# Designing a minibinder against transmembrane protein 129

The site on transmembrane protein 129 from Percomorphaceae poses a problem of mixed chemistry. Its helices present leucines, isoleucines and aromatic rings interspersed with amides and charges of both signs. A binder has to cover the nonpolar surface while leaving each polar group either a partner or access to water. The candidate here is a three-helix minibinder of 73 residues. Every structure and outcome below is computed, and none comes from a measurement.

Target sequence: MNSHFRLTYNRTLISTEYAELREKLHAPIRNAANVVIHQTITELFLETFRAQVDLNRPYTLPSGQEVEPCIGCMQAPAGTKLLRLCHAEGADTESECQQCFCRPMWCLSCLGRWFASRQDQQRPETWLSSRVPCPTCRAKFCILDICVVN

Starting binder sequence: SDKEILKEIKEKVKELEKLAKEGKYDEVFEVLKEILEIAKESDDPNILIEVLFAMMFVIIVIRREEKEEEQNQ

The predicted pose of the binder on its target:
């Protein structure tokens, strides 16, 4: 079975369905954060954010290192490490994603809330594909660069 | 009701996420089609936002698969 052909076909079909959904949602998207009272759009985003990060490769701490508490909440282990794993197409010398050299300092929930806070609140459809600066060193990263520490 | 529809969509989103983690991309797409079919009947913004994030999840999953194919070629 030709997996490349099937992925191309599915991408086209998904794009059509996405455009129809966006048209249906045009006005409600602009007000969505104000309508979802019991679960904020950030909380809904975090569910999808965690599921995407779970698809990334894990990060193993160097021997002799232990996971520190998250500096954001102090309630959870700092279970995320940023590595430059995304590649800009054709950009060998000018990648917009940057290597972050910080040790693991943030839990996934705090990093996800930071990620959401840097987004256009009127355009939630753009959040998963966006780049944001590391909260500590400001190196730009995207969701593909987030590794769970195991 | 919209609450029951939302619950069904959330369950299917969890199934979709599990299938993606298992690399069963054809099944991911089939579950997404089921989600879209259920959502056609609703104008509830909570439901439509869930569907929007599910679609964005799948779009990024497809991009991951395409990137892996490029690296193996």
């Amino acid at each position: 079975m030709n997996s490349h052909f099937r992925l191309t076909y599915n991408r086209t079909l998904i794009s059509t369905e996405y455009a129809e959904l966006r048209e249906k949602l045009h006005a409600p998207i602009r007000n969505a954060a104000n309508v979802v009272i019991h679960q904020t759009i950030t909380e809904l985003f975090l569910e999808t954010f965690r599921a995407q990060v779970d698809l990334n490769r894990p990060y193993t701490l160097p021997s002799g290192q232990e996971v520190e508490p998250c500096i954001g909440c102090m309630q959870a282990p700092a279970g995320t490490k940023l590595l430059r794993l995304c590649h800009a197409e054709g950009a060998d010398t000018e990648s917009e994603c940057q290597q972050c050299f910080c040790r693991p300092m943030w839990c996934l929930s705090c990093l996800g809330r930071w990620f959401a806070s840097r987004q256009d609140q009127q355009r939630p459809e753009t959040w998963l594909s966006s780049r944001v600066p590391c909260p500590t060193c400001r190196a730009k990263f995207c969701i593909l660069d987030i590794c769970v520490v195991n | 009701s919209d609450k029951e529809i939302l619950k069904e969509i959330k369950e299917k989103v969890k199934e979709l996420e599990k299938l993606a983690k298992e690399g069963k991309y054809d099944e991911v797409f089939e579950v997404l089609k089921e989600i879209l079919e259920i959502a056609k009947e609703s104008d509830d913004p909570n439901i439509l936002i869930e569907v929007l994030f599910a679609m964005m999840f799948v779009i990024i999953v497809i991009r991951r698969e395409e990137k892996e194919e490029e690296q193996n070629q």

Each variant is built on the best design so far and compared with it. Substitutions always refer to the binder.

1. F53Y and R64I, both in helix 3, give a large predicted loss. Binder F53 sits among target I41, L44, F45, T48 and P124, while binder R64 hydrogen-bonds to target Q52 and N56. The variant has no reliably modelled binding mode. A hydroxyl in a mostly nonpolar pocket could be costly, as could the removal of hydrogen bond donors, but the pair does not separate these effects.

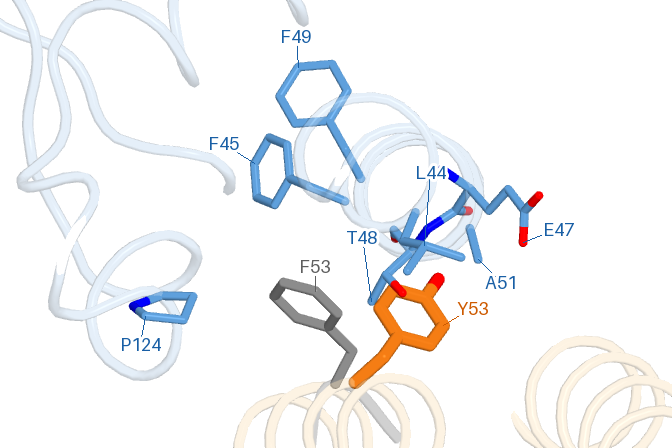
F53Y, with the variant laid onto the earlier design's pose, near target L44, F45, T48 and P124; the old side chain is gray, the new one orange and target residues blue. Dashes in these pictures mark polar contacts in a single prediction; the description keeps to bonds found in a majority of the models.

2. With R64L alone, predicted affinity falls sharply. The arginine hydrogen-bonds to both the backbone and side chain of target Q52 and to N56, and it lies against target L55 and L144. With leucine, the binder cannot be placed with confidence. Leucine offers nonpolar surface but has neither the reach nor the donors of arginine, so the polar network is probably what is missed.

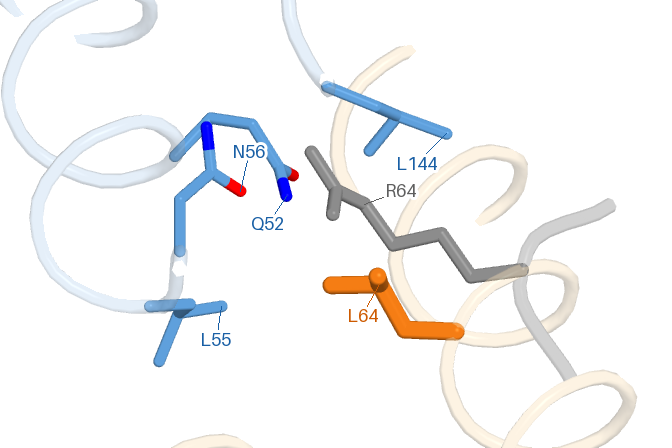
R64L with target Q52, L55, N56 and L144.

3. The helix 3 pair L48F and E65R is expected to reduce affinity greatly. Binder L48 rests on target K24 and L25, and binder E65 on target L7. No dependable complex emerges to show the new contacts. The ring may be too bulky for the leucine's space, or the arginine may be repelled by the nearby target R6, and neither can be singled out.

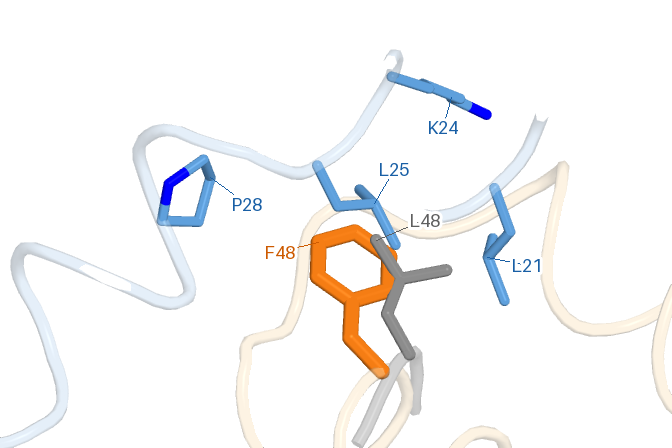
L48F beside target L21, K24, L25 and P28.

4. Combining L48Q with R64T is predicted to be very harmful. Glutamine puts an amide where leucine met target K24 and L25, and threonine is probably too short to span target Q52 and N56. The binder's placement is again uncertain. Since replacing R64 was enough for a large loss in variant 2, this says little about glutamine at position 48.

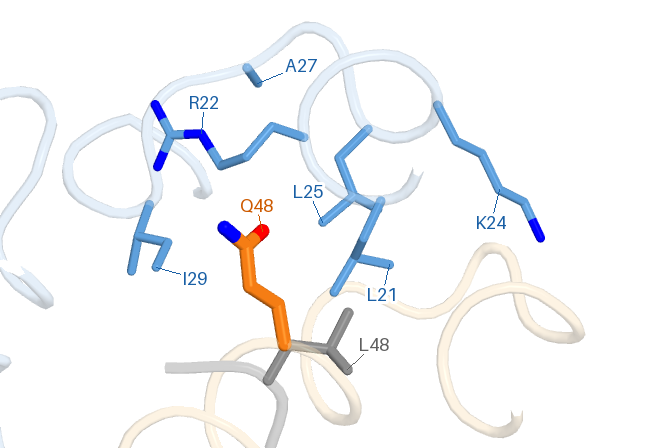
L48Q among target L21, K24, L25 and I29.

5. E17Y, in helix 1, brings a large predicted gain. The glutamate simply lay against target A51, whereas tyrosine keeps that contact and adds a hydrogen bond to target T48. Elsewhere, binder A20, L52 and V58 pick up target L55, P124 and I14, respectively, while binder K10 loses its hydrogen bond to target Q39 and binder I62 leaves target R11. A neutral ring plausibly covers this helical face better than a carboxylate, which is costly to dehydrate and lies near target E47. This becomes the best design so far, and Y17 is carried forward.

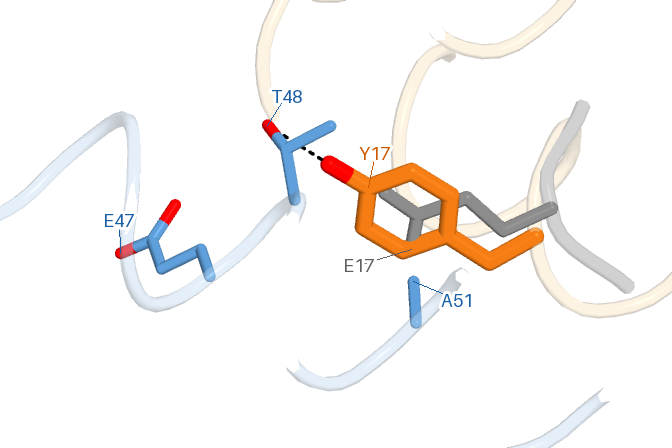
E17Y facing target E47, T48 and A51.

6. After L36Y in helix 2, predicted binding is essentially unchanged. The leucine touches target E17, and tyrosine also reaches target L21 and hydrogen-bonds to target E20. Other contacts shift in both directions, with binder A20 leaving target L55 and binder F29 leaving target L13. The gains and losses may cancel, and an exposed hydrogen bond often does little more than replace one to water. L36 stays.

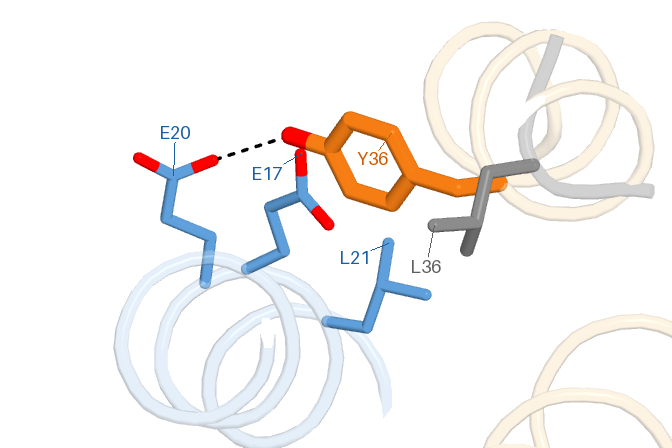
L36Y with target E17, E20 and L21.

7. L52V and I59P together lower predicted affinity steeply. In helix 3, binder L52 reaches target Y18, L21, L25, P124 and E125, but valine retains only P124 and E125. Binder I59 lies on target I14, while proline makes no lasting contact. Proline also lacks the backbone NH that a helix needs, so lost packing and a disturbed helix are both plausible causes. Neither substitution is kept.

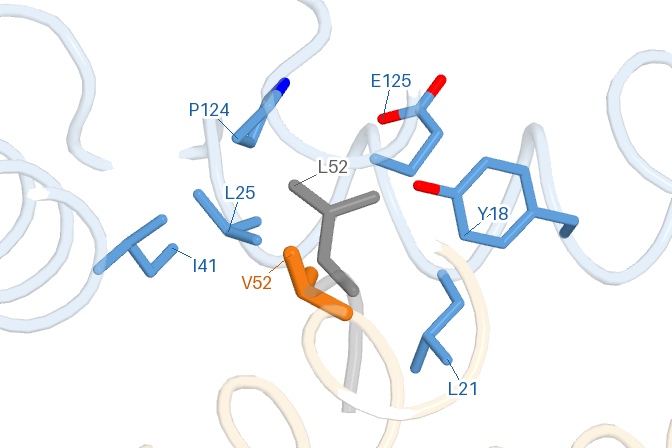
L52V among target Y18, L21, L25, P124 and E125.

8. E65Y with K67M, late in helix 3, is predicted to be harmless but no improvement. Tyrosine keeps the contact with target L7 and gives up the glutamate's salt bridge to target R6. Methionine trades the lysine's contact with target E89 for C86 and L144. This end of the helix seems able to exchange charged contacts for nonpolar ones, although opposing effects could be hidden in the pair. Both original residues remain.

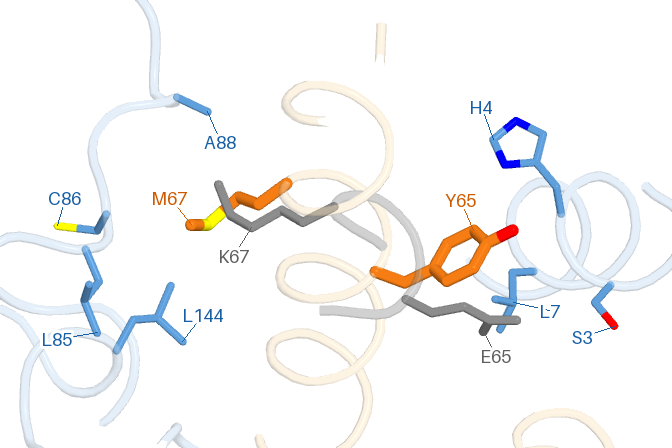
K67M and E65Y with target L7, C86 and L144.

9. A large predicted loss follows A20Y and R64L. In the best design so far, binder A20 on helix 1 and R64 on helix 3 both touch target L55, and the arginine still bonds to target Q52 and N56. The variant yields no trustworthy bound arrangement. R64L could account for this, as in variant 2, so the effect of tyrosine at position 20 remains unknown.

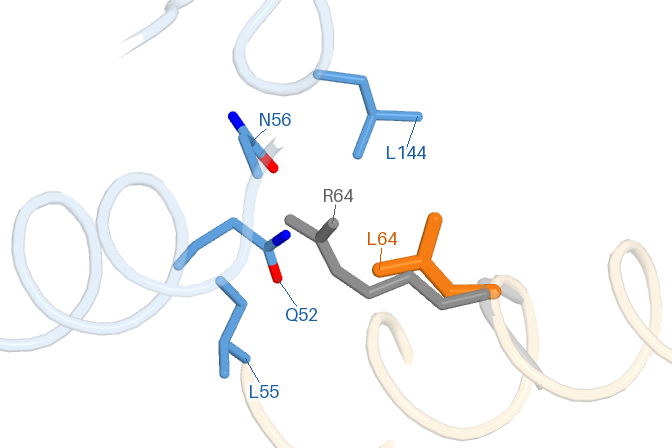
R64L near target Q52, L55, N56 and L144.

10. Y25N in helix 2 and E66R in helix 3 leave predicted affinity about where it was. Binder Y25 only grazes target R6, and asparagine has no persistent contact. Binder E66 touches target L7 and pairs with target R11, whereas arginine sets a like charge beside R11. That looks unfavorable, but flexible side chains near solvent can probably avoid one another at little cost. The pair is not adopted.

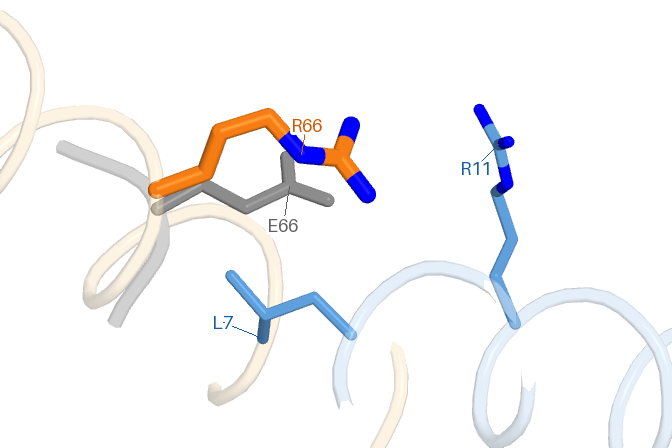
E66R beside target L7 and R11.

11. With K10V and K21V in helix 1, predicted binding is strongly reduced. Binder K10 only brushes target L44 and E47, and valine there has no regular partner. Binder K21 forms a salt bridge with target D54, which valine replaces with a contact to target L55. Binder F57 and R64 also lose backbone-mediated hydrogen bonds with target Q52. Losing the salt bridge may unsettle this region, but valine is also a poor helix former, and neither substitution is isolated. Both lysines stay.

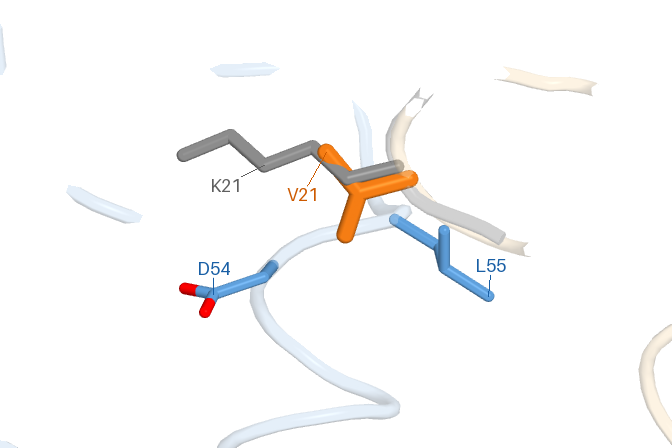
K21V with target D54 and L55.

12. I60V, in helix 3, makes no appreciable difference to predicted affinity. The shorter side chain stays on target Q52 and lets go of target L128, suggesting that the extra methyl group contributes little. The hydrogen bond from binder Y17 to target T48 also disappears in this model, so that bond alone is unlikely to explain variant 5. The best design so far is unchanged.

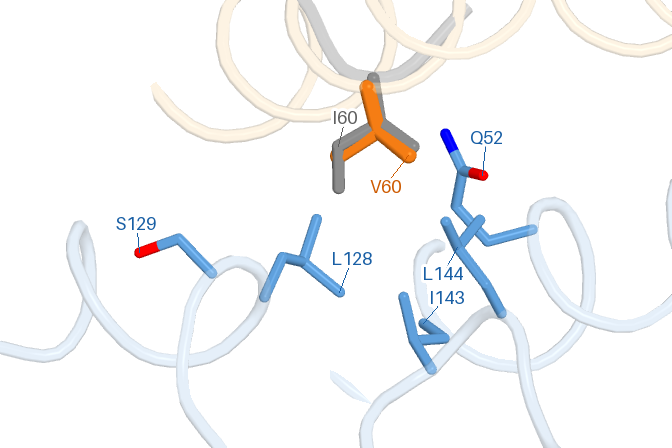
I60V near target Q52, L128 and L144.

13. For D26E in helix 2, the prediction is neither gain nor loss. Aspartate lies against target R6 and forms a salt bridge with it, and glutamate preserves the bridge. The extra methylene seems easily accommodated. The salt bridge between binder D43 and target K24 drops out without an evident penalty. D26 is retained.

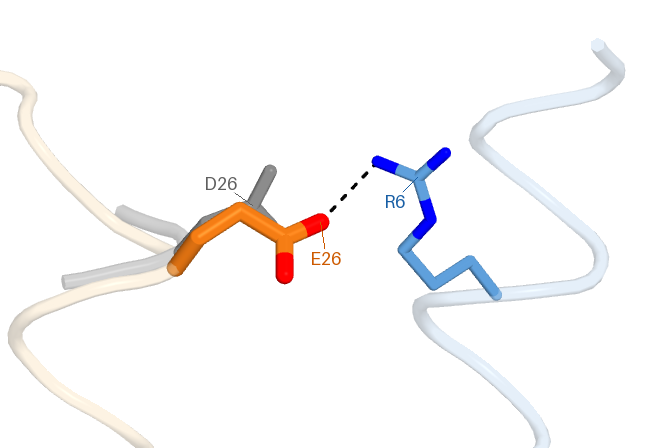
D26E with target R6.

14. P45F together with I60V is expected to enhance affinity. At the start of helix 3, proline touches target P28 and I37. Phenylalanine keeps both and extends to target L25, T40 and I41, while valine again holds target Q52 and releases L128. Because I60V alone was neutral on the same background, the gain most likely comes from the ring filling a largely hydrophobic patch. Both substitutions join Y17 in the best design so far.

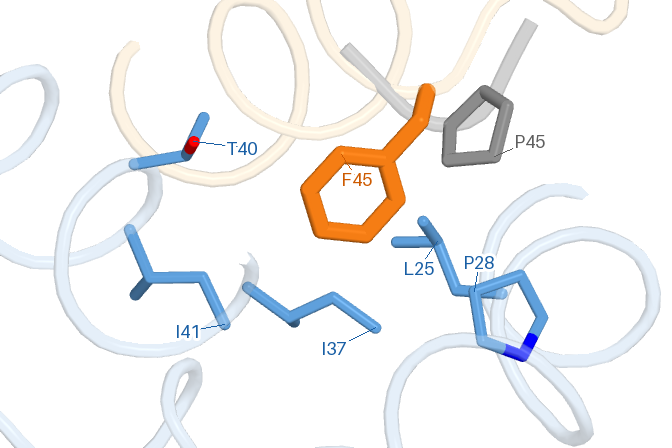
P45F among target L25, P28, I37, T40 and I41.

15. Predicted binding holds roughly steady with E50S and E66K in helix 3. Serine removes a negative charge close to target E47 but gives up most of the glutamate's contact with target L44. Lysine loses both the contact with target L7 and the salt bridge to target R11. The effects could offset each other, though variant 10 also suggests that this salt bridge is dispensable. Neither substitution goes forward.

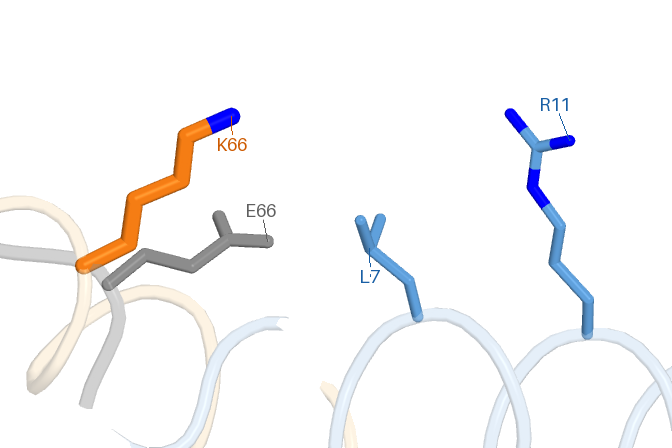
E66K near target L7 and R11.

16. V61A, in helix 3, is predicted to be harmful. Valine and alanine both make only glancing contact with target Q52 and L55, so the direct contacts do not explain the result. Elsewhere, a few contacts appear and others vanish, including that of binder A20 with target L55. Valine may support the binder's own packing near F57 and R64, but this is conjecture. V61 stays.

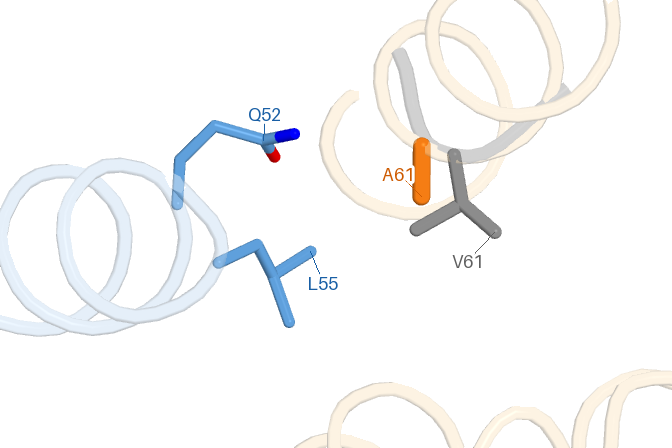
V61A with target Q52 and L55.

The best design overall is variant 14, which carries E17Y, P45F and I60V. Its predicted binding is much improved over the start, and its interface is modelled with confidence.

Final binder sequence: SDKEILKEIKEKVKELYKLAKEGKYDEVFEVLKEILEIAKESDDFNILIEVLFAMMFVIVVIRREEKEEEQNQ

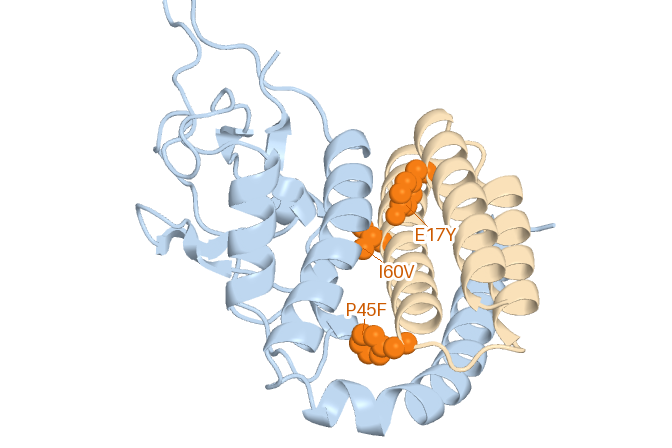
The whole final complex, with the target pale blue, the binder pale orange and the side chains from E17Y, P45F and I60V as orange spheres.

The predictions favor a binder that lays a long hydrophobic stripe of helix 3 against this target. Binder L48, I49, L52 and F53 cover the surface around target L21, L25, I41, L44 and P124, while binder M55 and I59 meet target I14 and binder F57 lies along target T48 to L55. Support for these positions comes from modelled contacts and, for some, from paired substitutions. The evidence is more direct for two aromatic side chains: tyrosine at binder position 17, over target T48 and A51, and phenylalanine at position 45, reaching target L25, I37 and I41.

Among polar residues, the predictions most clearly favor arginine at binder position 64, bonded to target Q52 and N56, since every variant lacking it suffers a large predicted loss. They also favor keeping binder V61 and, less certainly, K21 opposite target D54. Binder positions 26, 36 and 60 tolerate the replacements tried, as do 25, 50, 65, 66 and 67 in particular pairs, without a predicted gain of their own. The changes to avoid are a short, uncharged side chain at 64 and alanine at 61. On the weaker evidence of pairs, the predictions also argue against proline within helix 3, valines in place of the helix 1 lysines at 10 and 21, and changes to the size or polarity of L48, L52 and F53.